# Mutating an antibody Fv against a Thermosporothrix head-tail adaptor protein

## The starting design and its pose

The starting design is an antibody Fv modelled against a head-tail adaptor protein from Thermosporothrix, possibly a single domain of it. All structures and binding outcomes here come from computation, not from experiment.

Target sequence: MTIISDEDLQAFSDLATELALKDMCDVLRETRTPDGQGGTEITWTVVATVPCALIDSGQSPQEVVIAERLQGKTLKRLLVPRLTDIRGADRLRINGITYKVIDLYDPTSYEVLRRVAVEQLA

Starting Fv: VH: EVKLQESGAELVKPGASVKLSCKASGYTFTHYYMDWVKQRPGQGLEWIGNIYPGNGKTNYNEKFKNKATLTVDTSSSTAYMQLSSLTSDDSAVYYCARSWTTSRKGLYQSMDFWGQGTSVTVSS VL: DIVMTQSQKFMSTSVGDRVSITCKASQNIDVFVSWYQQKPGKSPKPLIYWAELRQTGVPDRFTGSRSGTDFTLTISNVQSEDLADYFCEQSLSTPYTFGAGTKLELK

This is the structural model for those sequences.
Amino acid sequence: MTIISDEDLQAFSDLATELALKDMCDVLRETRTPDGQGGTEITWTVVATVPCALIDSGQSPQEVVIAERLQGKTLKRLLVPRLTDIRGADRLRINGITYKVIDLYDPTSYEVLRRVAVEQLA
Amino acid sequence: EVKLQESGAELVKPGASVKLSCKASGYTFTHYYMDWVKQRPGQGLEWIGNIYPGNGKTNYNEKFKNKATLTVDTSSSTAYMQLSSLTSDDSAVYYCARSWTTSRKGLYQSMDFWGQGTSVTVSS
Amino acid sequence: DIVMTQSQKFMSTSVGDRVSITCKASQNIDVFVSWYQQKPGKSPKPLIYWAELRQTGVPDRFTGSRSGTDFTLTISNVQSEDLADYFCEQSLSTPYTFGAGTKLELK
């Protein structure tokens, strides 16, 4: 199987993003600031807003294992542009609903979008 | 506006070959796969294969690898399918359809635009 | 080859109703199912990709869902223009394969 160059990979990623990612995702990151009273305040700052698609999880071996650990809560698959910086402690807000990151998966040389396992918080 | 214009209907004799064309416009031809699909009356849809115009790489349904040959001409944004050694089983409507993917290997495709179809009739 | 089975060849409904067309995959295909509409004498029109996402321009009365290897296209508030054949397709692995189709008829 022929591996396409890094430039071609980004072109495929841009196309898939335009065609498939029809929602918007706010990436929320914990920020700690002094509260002026000797402690710290934890706030969630939007560090990026990216296109996304949120779908029910598939049936990959990894998703089956993760879904068992969720004990009845619904696992979802989030797709975002390939180079989106999402970290394990981030929260993700899509159409007003907040999700937590469950798994970031290892990237592959041939996938053109970033896949994230998420669970709705409330 | 995306458009896939397929060539006109074909009436051909058994044993002959035919070359069908699919001219693309309204998008960057080398950024999408082009898929070909066969539809016989009452037989549903069969995927023949696809080609990536960016590098000419093809994937064939094993059923069609000795029947169909997929090529492209990037200068004219045209995809071609040649059908060889025609028999009555080859009488069908043939569609081209562009597809996009989440994999550089041509996997996980979605056909998002179809041509109008080309009717091929093989008569003895 | 992965077999996509649409067990109902025909379905009758009335304008304003909700109808569900089903498709079963012979093996795990993740979410890689598309749905197409085909009217007589026309080419297939894409409706749904990745089991549940609508193609651009498709009305929101068309929804897709998945339960395991069972896939469903639901048409709410059926309109007279929805009279057509409906096909599922798997695109996880080559050769890509289609269901035999379900013909939706209005009374």

H: and L: mark the binder's heavy and light chains, each numbered sequentially. Unprefixed residues belong to the target. Each variant is built on, and compared with, the best design so far, called the incumbent.

The heavy chain covers the target's N-terminal helical region. H:Tyr32 lies against Leu15 and Leu19, H:Trp100 against Leu19 and Ala20, and H:Arg104 hydrogen-bonds to the backbone of Ile4 and Ser5. The light chain spans Ala20 and the stretch from Ile55 to Gln59, while L:Asp30 forms a salt bridge with Arg77.

## The CDR-H3 loop and the light-chain edge

H:p.Lys105Asp + L:p.Val33Leu + L:p.Glu52Leu leaves predicted binding essentially unchanged, and the starting design remains the incumbent. H:Asp105 loses the lysine's contact with Tyr110, and L:33 has no stable contact with either side chain. L:Leu52 gives up a hydrogen bond to the Asp56 backbone but also removes a negative charge near that aspartate, so the effects may cancel.

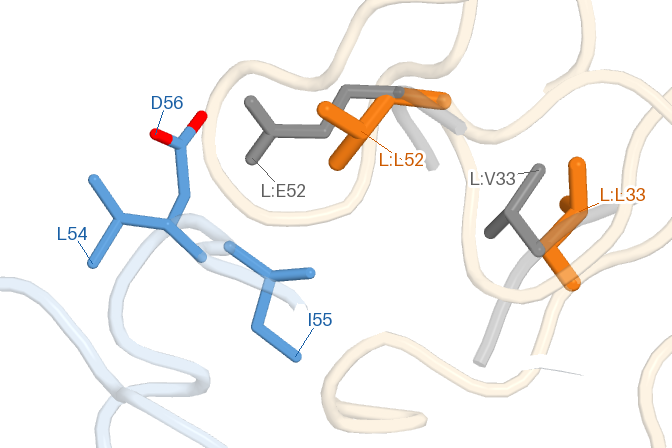
L:p.Glu52Leu and L:p.Val33Leu near target Leu54, Ile55 and Asp56, with old side chains gray, new ones orange and target residues blue. The close-ups each come from a single predicted structure, whose polar contacts are dashed; only those that persist from model to model count as bonds in the text.

H:p.Leu107Gln is computed to be favorable and becomes the incumbent. Neither side chain holds a contact with the target. Elsewhere, L:Trp50 gains Ile55, while CDR-H3 loses contacts with Tyr110 and Leu113. These shifts do not clearly explain the gain, which may reflect an indirect effect on the loop's shape.

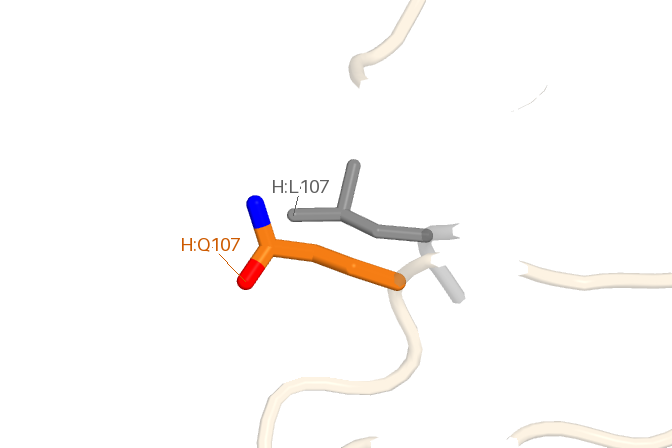
H:p.Leu107Gln, with no target residue near enough to draw.

## The face of the target helix

With H:p.Tyr32His + H:p.Trp100Gly + H:p.Tyr108Trp, the modelled interface deteriorates sharply and no reliable pose emerges. In the incumbent, H:Tyr32 and H:Trp100 together cover Leu15, Ala16, Leu19 and Ala20, whereas H:Tyr108 has no lasting contact. A more polar ring and a glycine plausibly cover this nonpolar face poorly, but the mutations cannot be separated.

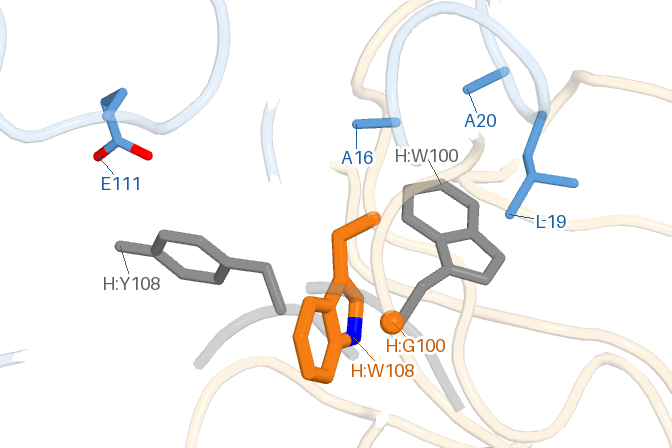
H:p.Tyr108Trp and H:p.Trp100Gly, overlaid on the incumbent's pose, with target Ala16, Leu19, Ala20 and Glu111.

H:p.Tyr32Trp + H:p.Tyr108Asp is a far poorer predicted binder, and its placement is uncertain. It enlarges the ring that rests on Leu15 and Leu19 and adds a charge at a position without stable target contact. Either could be responsible.

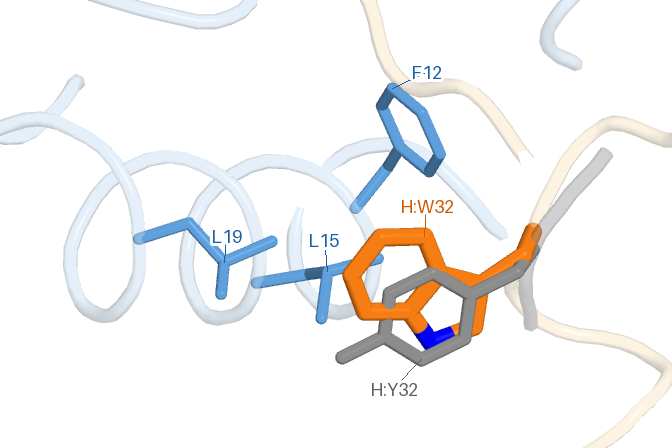
H:p.Tyr32Trp with target Phe12, Leu15 and Leu19.

On its own, H:p.Tyr32Trp is predicted to destabilize the complex severely, again leaving no dependable pose. This mutation is therefore sufficient for a loss like the preceding one. The indole may be too bulky for the space against the two target leucines.

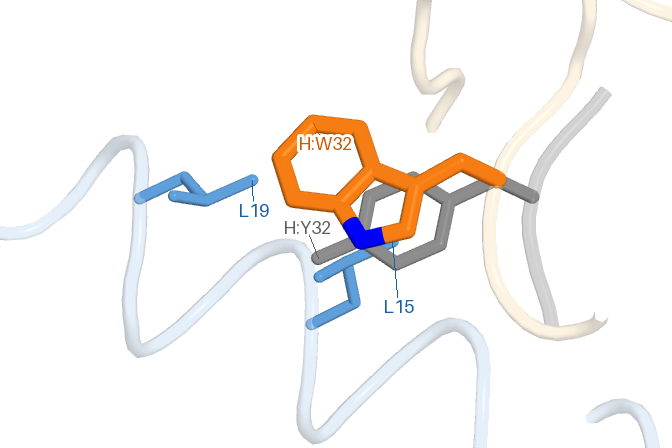
H:p.Tyr32Trp beside target Leu15 and Leu19.

## CDR-L2 and the surrounding contacts

Predicted binding is greatly reduced by H:p.Thr102Asp + L:p.Glu52Ile + L:p.Leu53Gln, which cannot be placed with confidence. In the incumbent, H:Thr102 shares a backbone hydrogen bond with Val112, L:Glu52 bonds to Asp56 and Ser57, and L:Leu53 touches Ile55. Since leucine at L:52 was tolerated in an earlier combination, losing the glutamate is an incomplete explanation. Charge near Val112 or a polar amide against Ile55 may contribute.

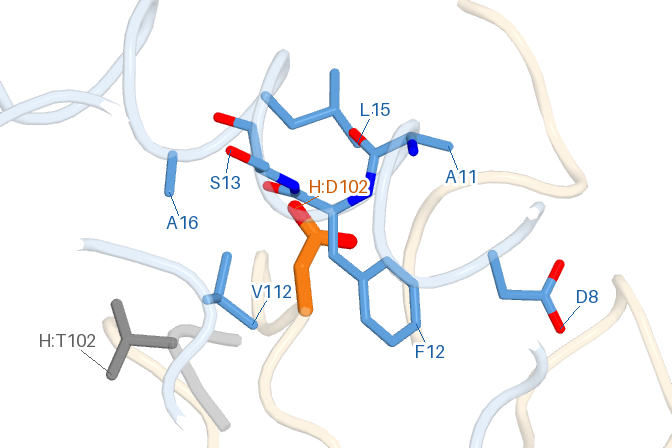
H:p.Thr102Asp, overlaid on the incumbent's pose, with target residues including Phe12, Ala16 and Val112.

H:p.Tyr52Met + L:p.Phe32Ile + L:p.Tyr49Trp is computed to be strongly unfavorable, with no trustworthy pose. It removes the ring that H:Tyr52 sets against Phe12 and the hydroxyl that L:Tyr49 offers to the Ala20 backbone. L:Phe32 has no stable target contact, though it might support neighboring loops. No single cause can be assigned.

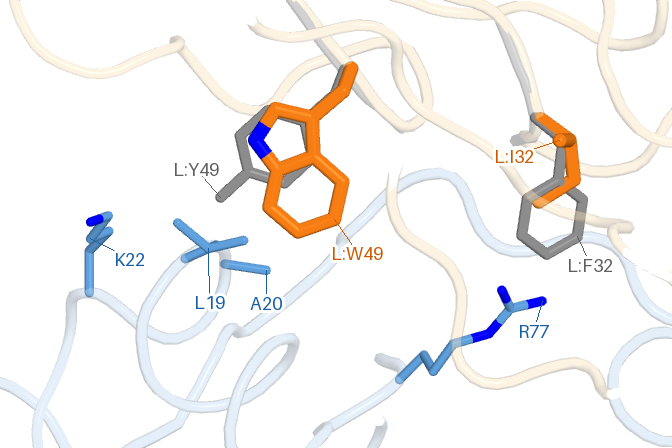
L:p.Tyr49Trp and L:p.Phe32Ile, overlaid on the incumbent's pose, with target Leu19, Ala20, Lys22 and Arg77.

## CDR-H1 and the target's N-terminus

The modelled interface improves with H:p.Tyr32Leu + H:p.Lys105Asp, and both mutations are carried forward. H:Leu32 keeps Leu15 and Leu19 and also reaches Phe12. H:Tyr33 and H:Tyr52 gain Ile4, and H:Arg98 gains Leu19. H:105 only grazes the target's N-terminus before and after. A compact aliphatic side chain seating better on the helix is the likelier explanation, although it is not isolated here.

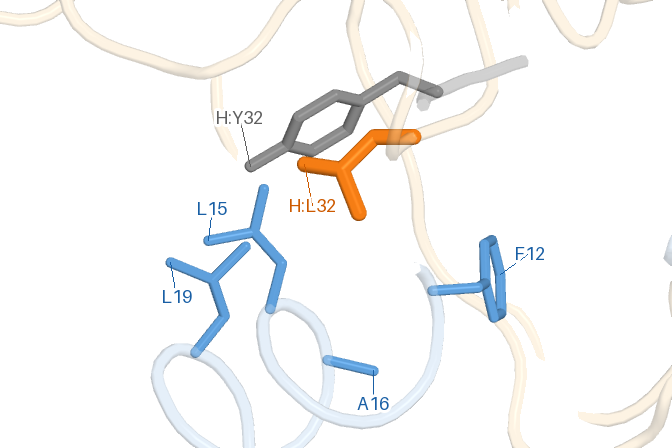
H:p.Tyr32Leu with target Phe12, Leu15, Ala16 and Leu19.

H:p.Tyr33Phe + H:p.Thr101Ser + L:p.Leu92Tyr is a better predicted binder and takes over as incumbent. H:Phe33 retains the tyrosine's contacts with Ile3, Ile4 and Phe12, H:101 stays marginal, and L:92 still has no stable contact. Dropping a hydroxyl may suit the nonpolar cluster, but the unchanged contacts leave the gain unexplained.

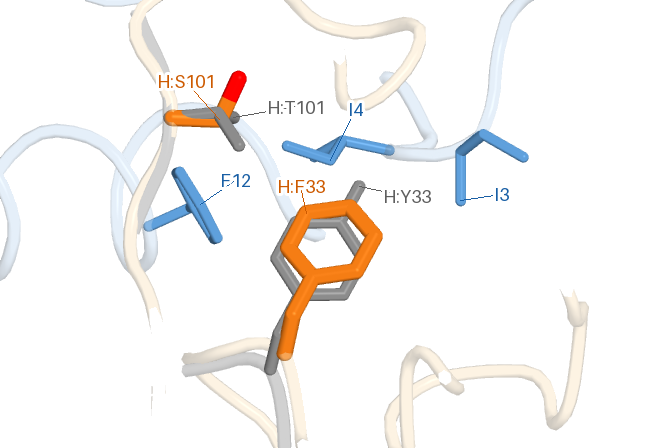
H:p.Tyr33Phe and H:p.Thr101Ser with target Ile3, Ile4 and Phe12.

H:p.Leu32Phe + H:p.Arg104Pro reduces predicted binding substantially. H:Phe32 still touches Leu15 and Leu19, so the visible change centers on H:104. In the incumbent, the arginine hydrogen-bonds to the backbone from Ile3 to Ser5 and forms a salt bridge with Asp6. Proline lacks both the charge and a backbone NH, and keeps only a contact with Ile4. H:Phe33 and H:Tyr52 also lose Ile3, suggesting that the arginine helps hold the target's N-terminus in place.

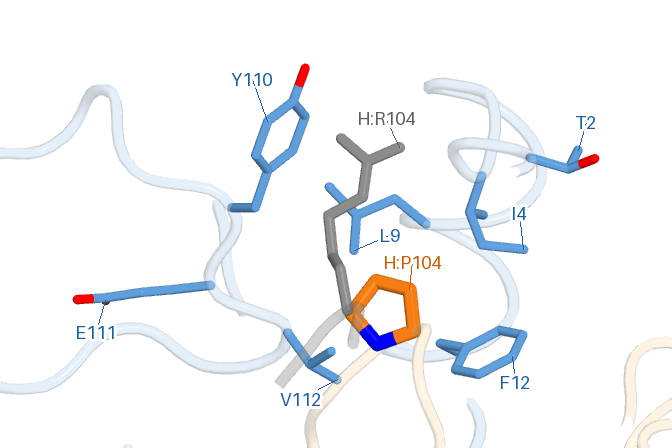
H:p.Arg104Pro with target residues including Thr2, Ile4, Leu9 and Phe12.

H:p.His31Leu + H:p.Lys57Tyr + H:p.Thr101Phe would describe the next variant from the start; on the incumbent it is H:p.His31Leu + H:p.Lys57Tyr + H:p.Ser101Phe, and it is computed to be unfavorable. H:Leu31 extends from Ala11 to Asp8 and Leu15, H:Phe101 settles on Phe12, and H:Tyr57 adds Met1. However, the lysine's hydrogen bond to the Thr2 backbone disappears, as does the contact of H:Tyr52 with Asp8. The added nonpolar packing apparently fails to compensate.

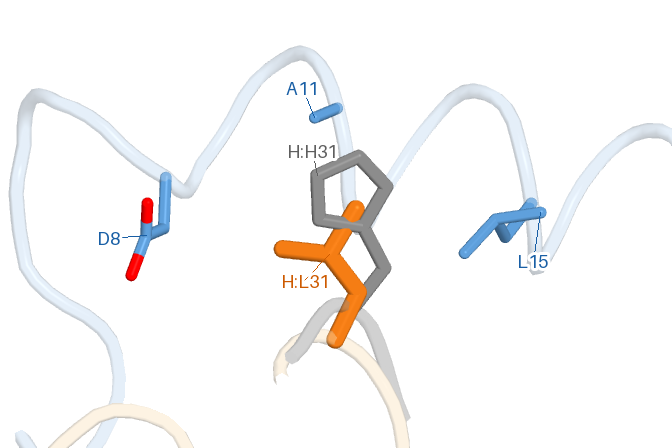
H:p.His31Leu with target Asp8, Ala11 and Leu15.

## The two ends of the helix

L:p.Tyr49Met is predicted to destabilize the complex. Methionine still touches Ala20 but cannot replace the tyrosine's hydrogen bond to its backbone. H:Leu32 and H:Arg98 also lose Leu19. This single mutation suggests that the framework tyrosine helps position the end of the helix, for which nonpolar contact alone is insufficient.

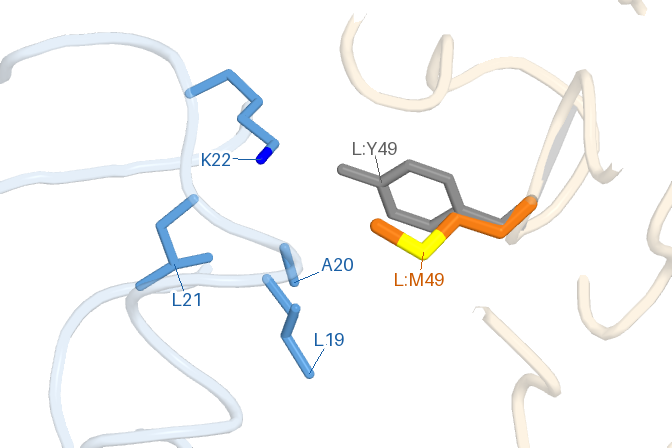
L:p.Tyr49Met with target Leu19, Ala20, Leu21 and Lys22.

H:p.Leu32Ile + H:p.Arg104Leu + H:p.Gly106Arg makes a much poorer predicted binder. H:Ile32 keeps Leu15 but misses Leu19, and H:Arg106 finds no stable partner. H:Leu104 contacts Ile4, Leu9, Phe12 and Val112, and the loop forms backbone hydrogen bonds with Tyr110. Yet the salt bridge to Asp6 and the N-terminal hydrogen bonds are gone, and H:Phe33 and H:Tyr52 again lose Ile3. The resemblance to the proline variant points to the arginine, although both variants also alter H:32.

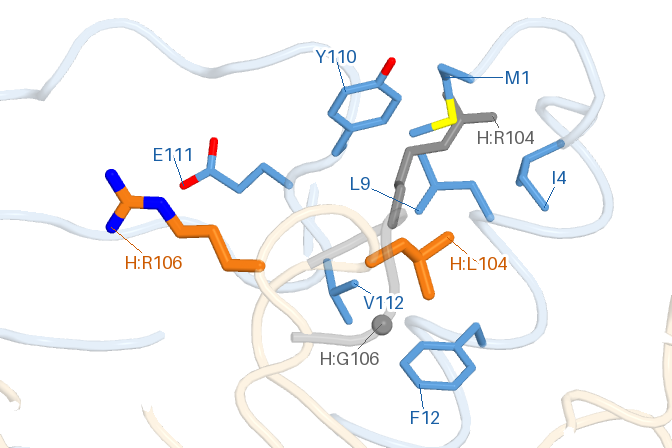
H:p.Arg104Leu and H:p.Gly106Arg with target residues including Ile4, Leu9, Phe12, Tyr110 and Val112.

The modelled interface deteriorates markedly under H:p.Leu32Val + H:p.Asp105Leu + L:p.Tyr49Glu, and the pose is unresolved. Valine may be too short to span Leu15 and Leu19, and glutamate puts a charge where the tyrosine met Ala20. H:Asp105 has only slight contact to lose, but the individual contributions are unknown.

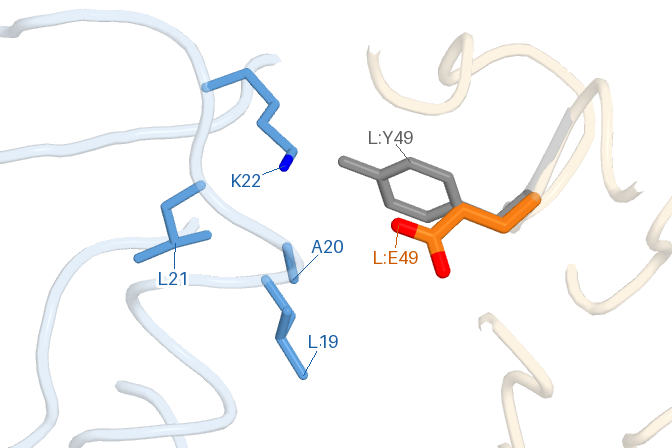
L:p.Tyr49Glu, overlaid on the incumbent's pose, with target Leu19, Ala20, Leu21 and Lys22.

Predicted binding is about the same with H:p.Gly54Ser, so the incumbent stays. Serine hydrogen-bonds to Asp8, which glycine only brushes, while H:Leu32 loses Leu19. The new bond may be offset by that loss, or may add little over bonding to water.

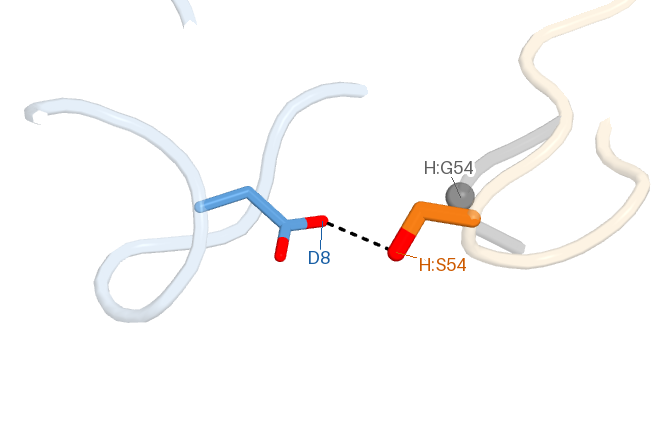
H:p.Gly54Ser beside target Asp8.

H:p.Tyr27Glu + H:p.His31Trp + L:p.Asp30Gly is computed to be highly unfavorable and yields no credible pose. Glycine removes the side chain that pairs with Arg77 and bonds to the Gln59 backbone, while relieving a like-charge approach to Glu63. The heavy-chain mutations add charge near Leu15 and bulk against Ala11. Any of these changes could drive the loss.

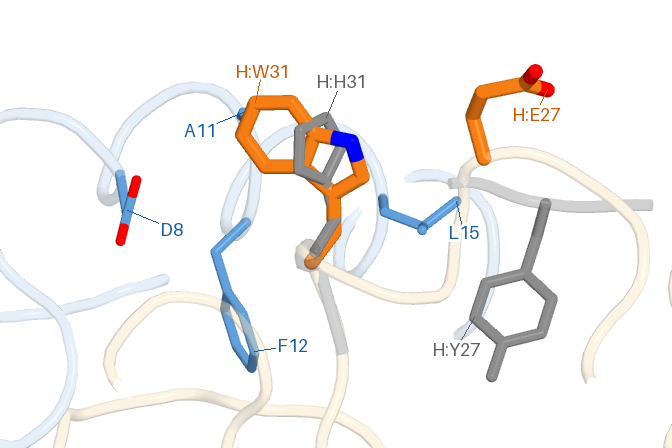
H:p.His31Trp and H:p.Tyr27Glu, overlaid on the incumbent's pose, with target Asp8, Ala11, Phe12 and Leu15.

## The complete interface

The best design carries H:p.Tyr32Leu + H:p.Tyr33Phe + H:p.Thr101Ser + H:p.Lys105Asp + H:p.Leu107Gln + L:p.Leu92Tyr. It is a far better predicted binder than the start, and its interface is modelled with confidence.

Final Fv: VH: EVKLQESGAELVKPGASVKLSCKASGYTFTHLFMDWVKQRPGQGLEWIGNIYPGNGKTNYNEKFKNKATLTVDTSSSTAYMQLSSLTSDDSAVYYCARSWSTSRDGQYQSMDFWGQGTSVTVSS VL: DIVMTQSQKFMSTSVGDRVSITCKASQNIDVFVSWYQQKPGKSPKPLIYWAELRQTGVPDRFTGSRSGTDFTLTISNVQSEDLADYFCEQSYSTPYTFGAGTKLELK

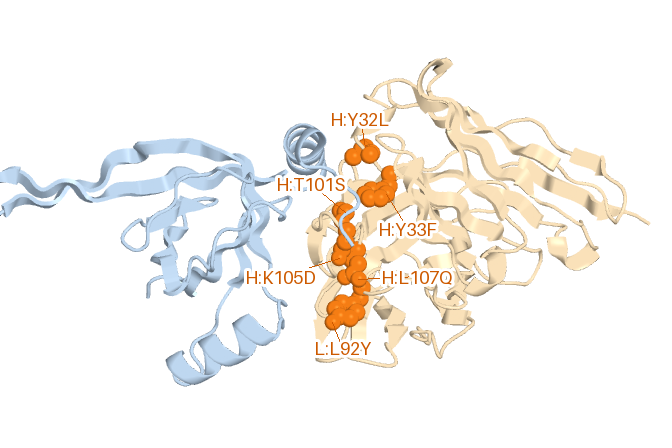
The final complex, with the target pale blue, the binder pale orange and side chains that differ from the start shown as orange spheres.

## What the target wants

The predictions favor nonpolar cover from Ile3 to Ala20. Leucine at H:32 and tryptophan at H:100 meet the helix face, while aromatic rings at H:33 and H:52 meet Ile3, Ile4 and Phe12. L:Trp50 extends this cover to Ile55, Leu79 and Leu113.

They also favor polar anchors around that surface: arginine at H:104 for Asp6 and the N-terminal backbone, and tyrosine at L:49 for the Ala20 backbone. H:Lys57, which bonds to Thr2, and L:Asp30, which pairs with Arg77, appear worth keeping, although they, like H:Arg104, are changed only in combinations. Glutamine is preferred to leucine at H:107 despite making no stable contact.

The clearest choices to avoid are tryptophan at H:32 and methionine at L:49, each predicted to weaken binding by itself. More broadly, the predictions disfavor trading hydrogen bonds to the target's backbone at its N-terminus or at Ala20 for nonpolar packing.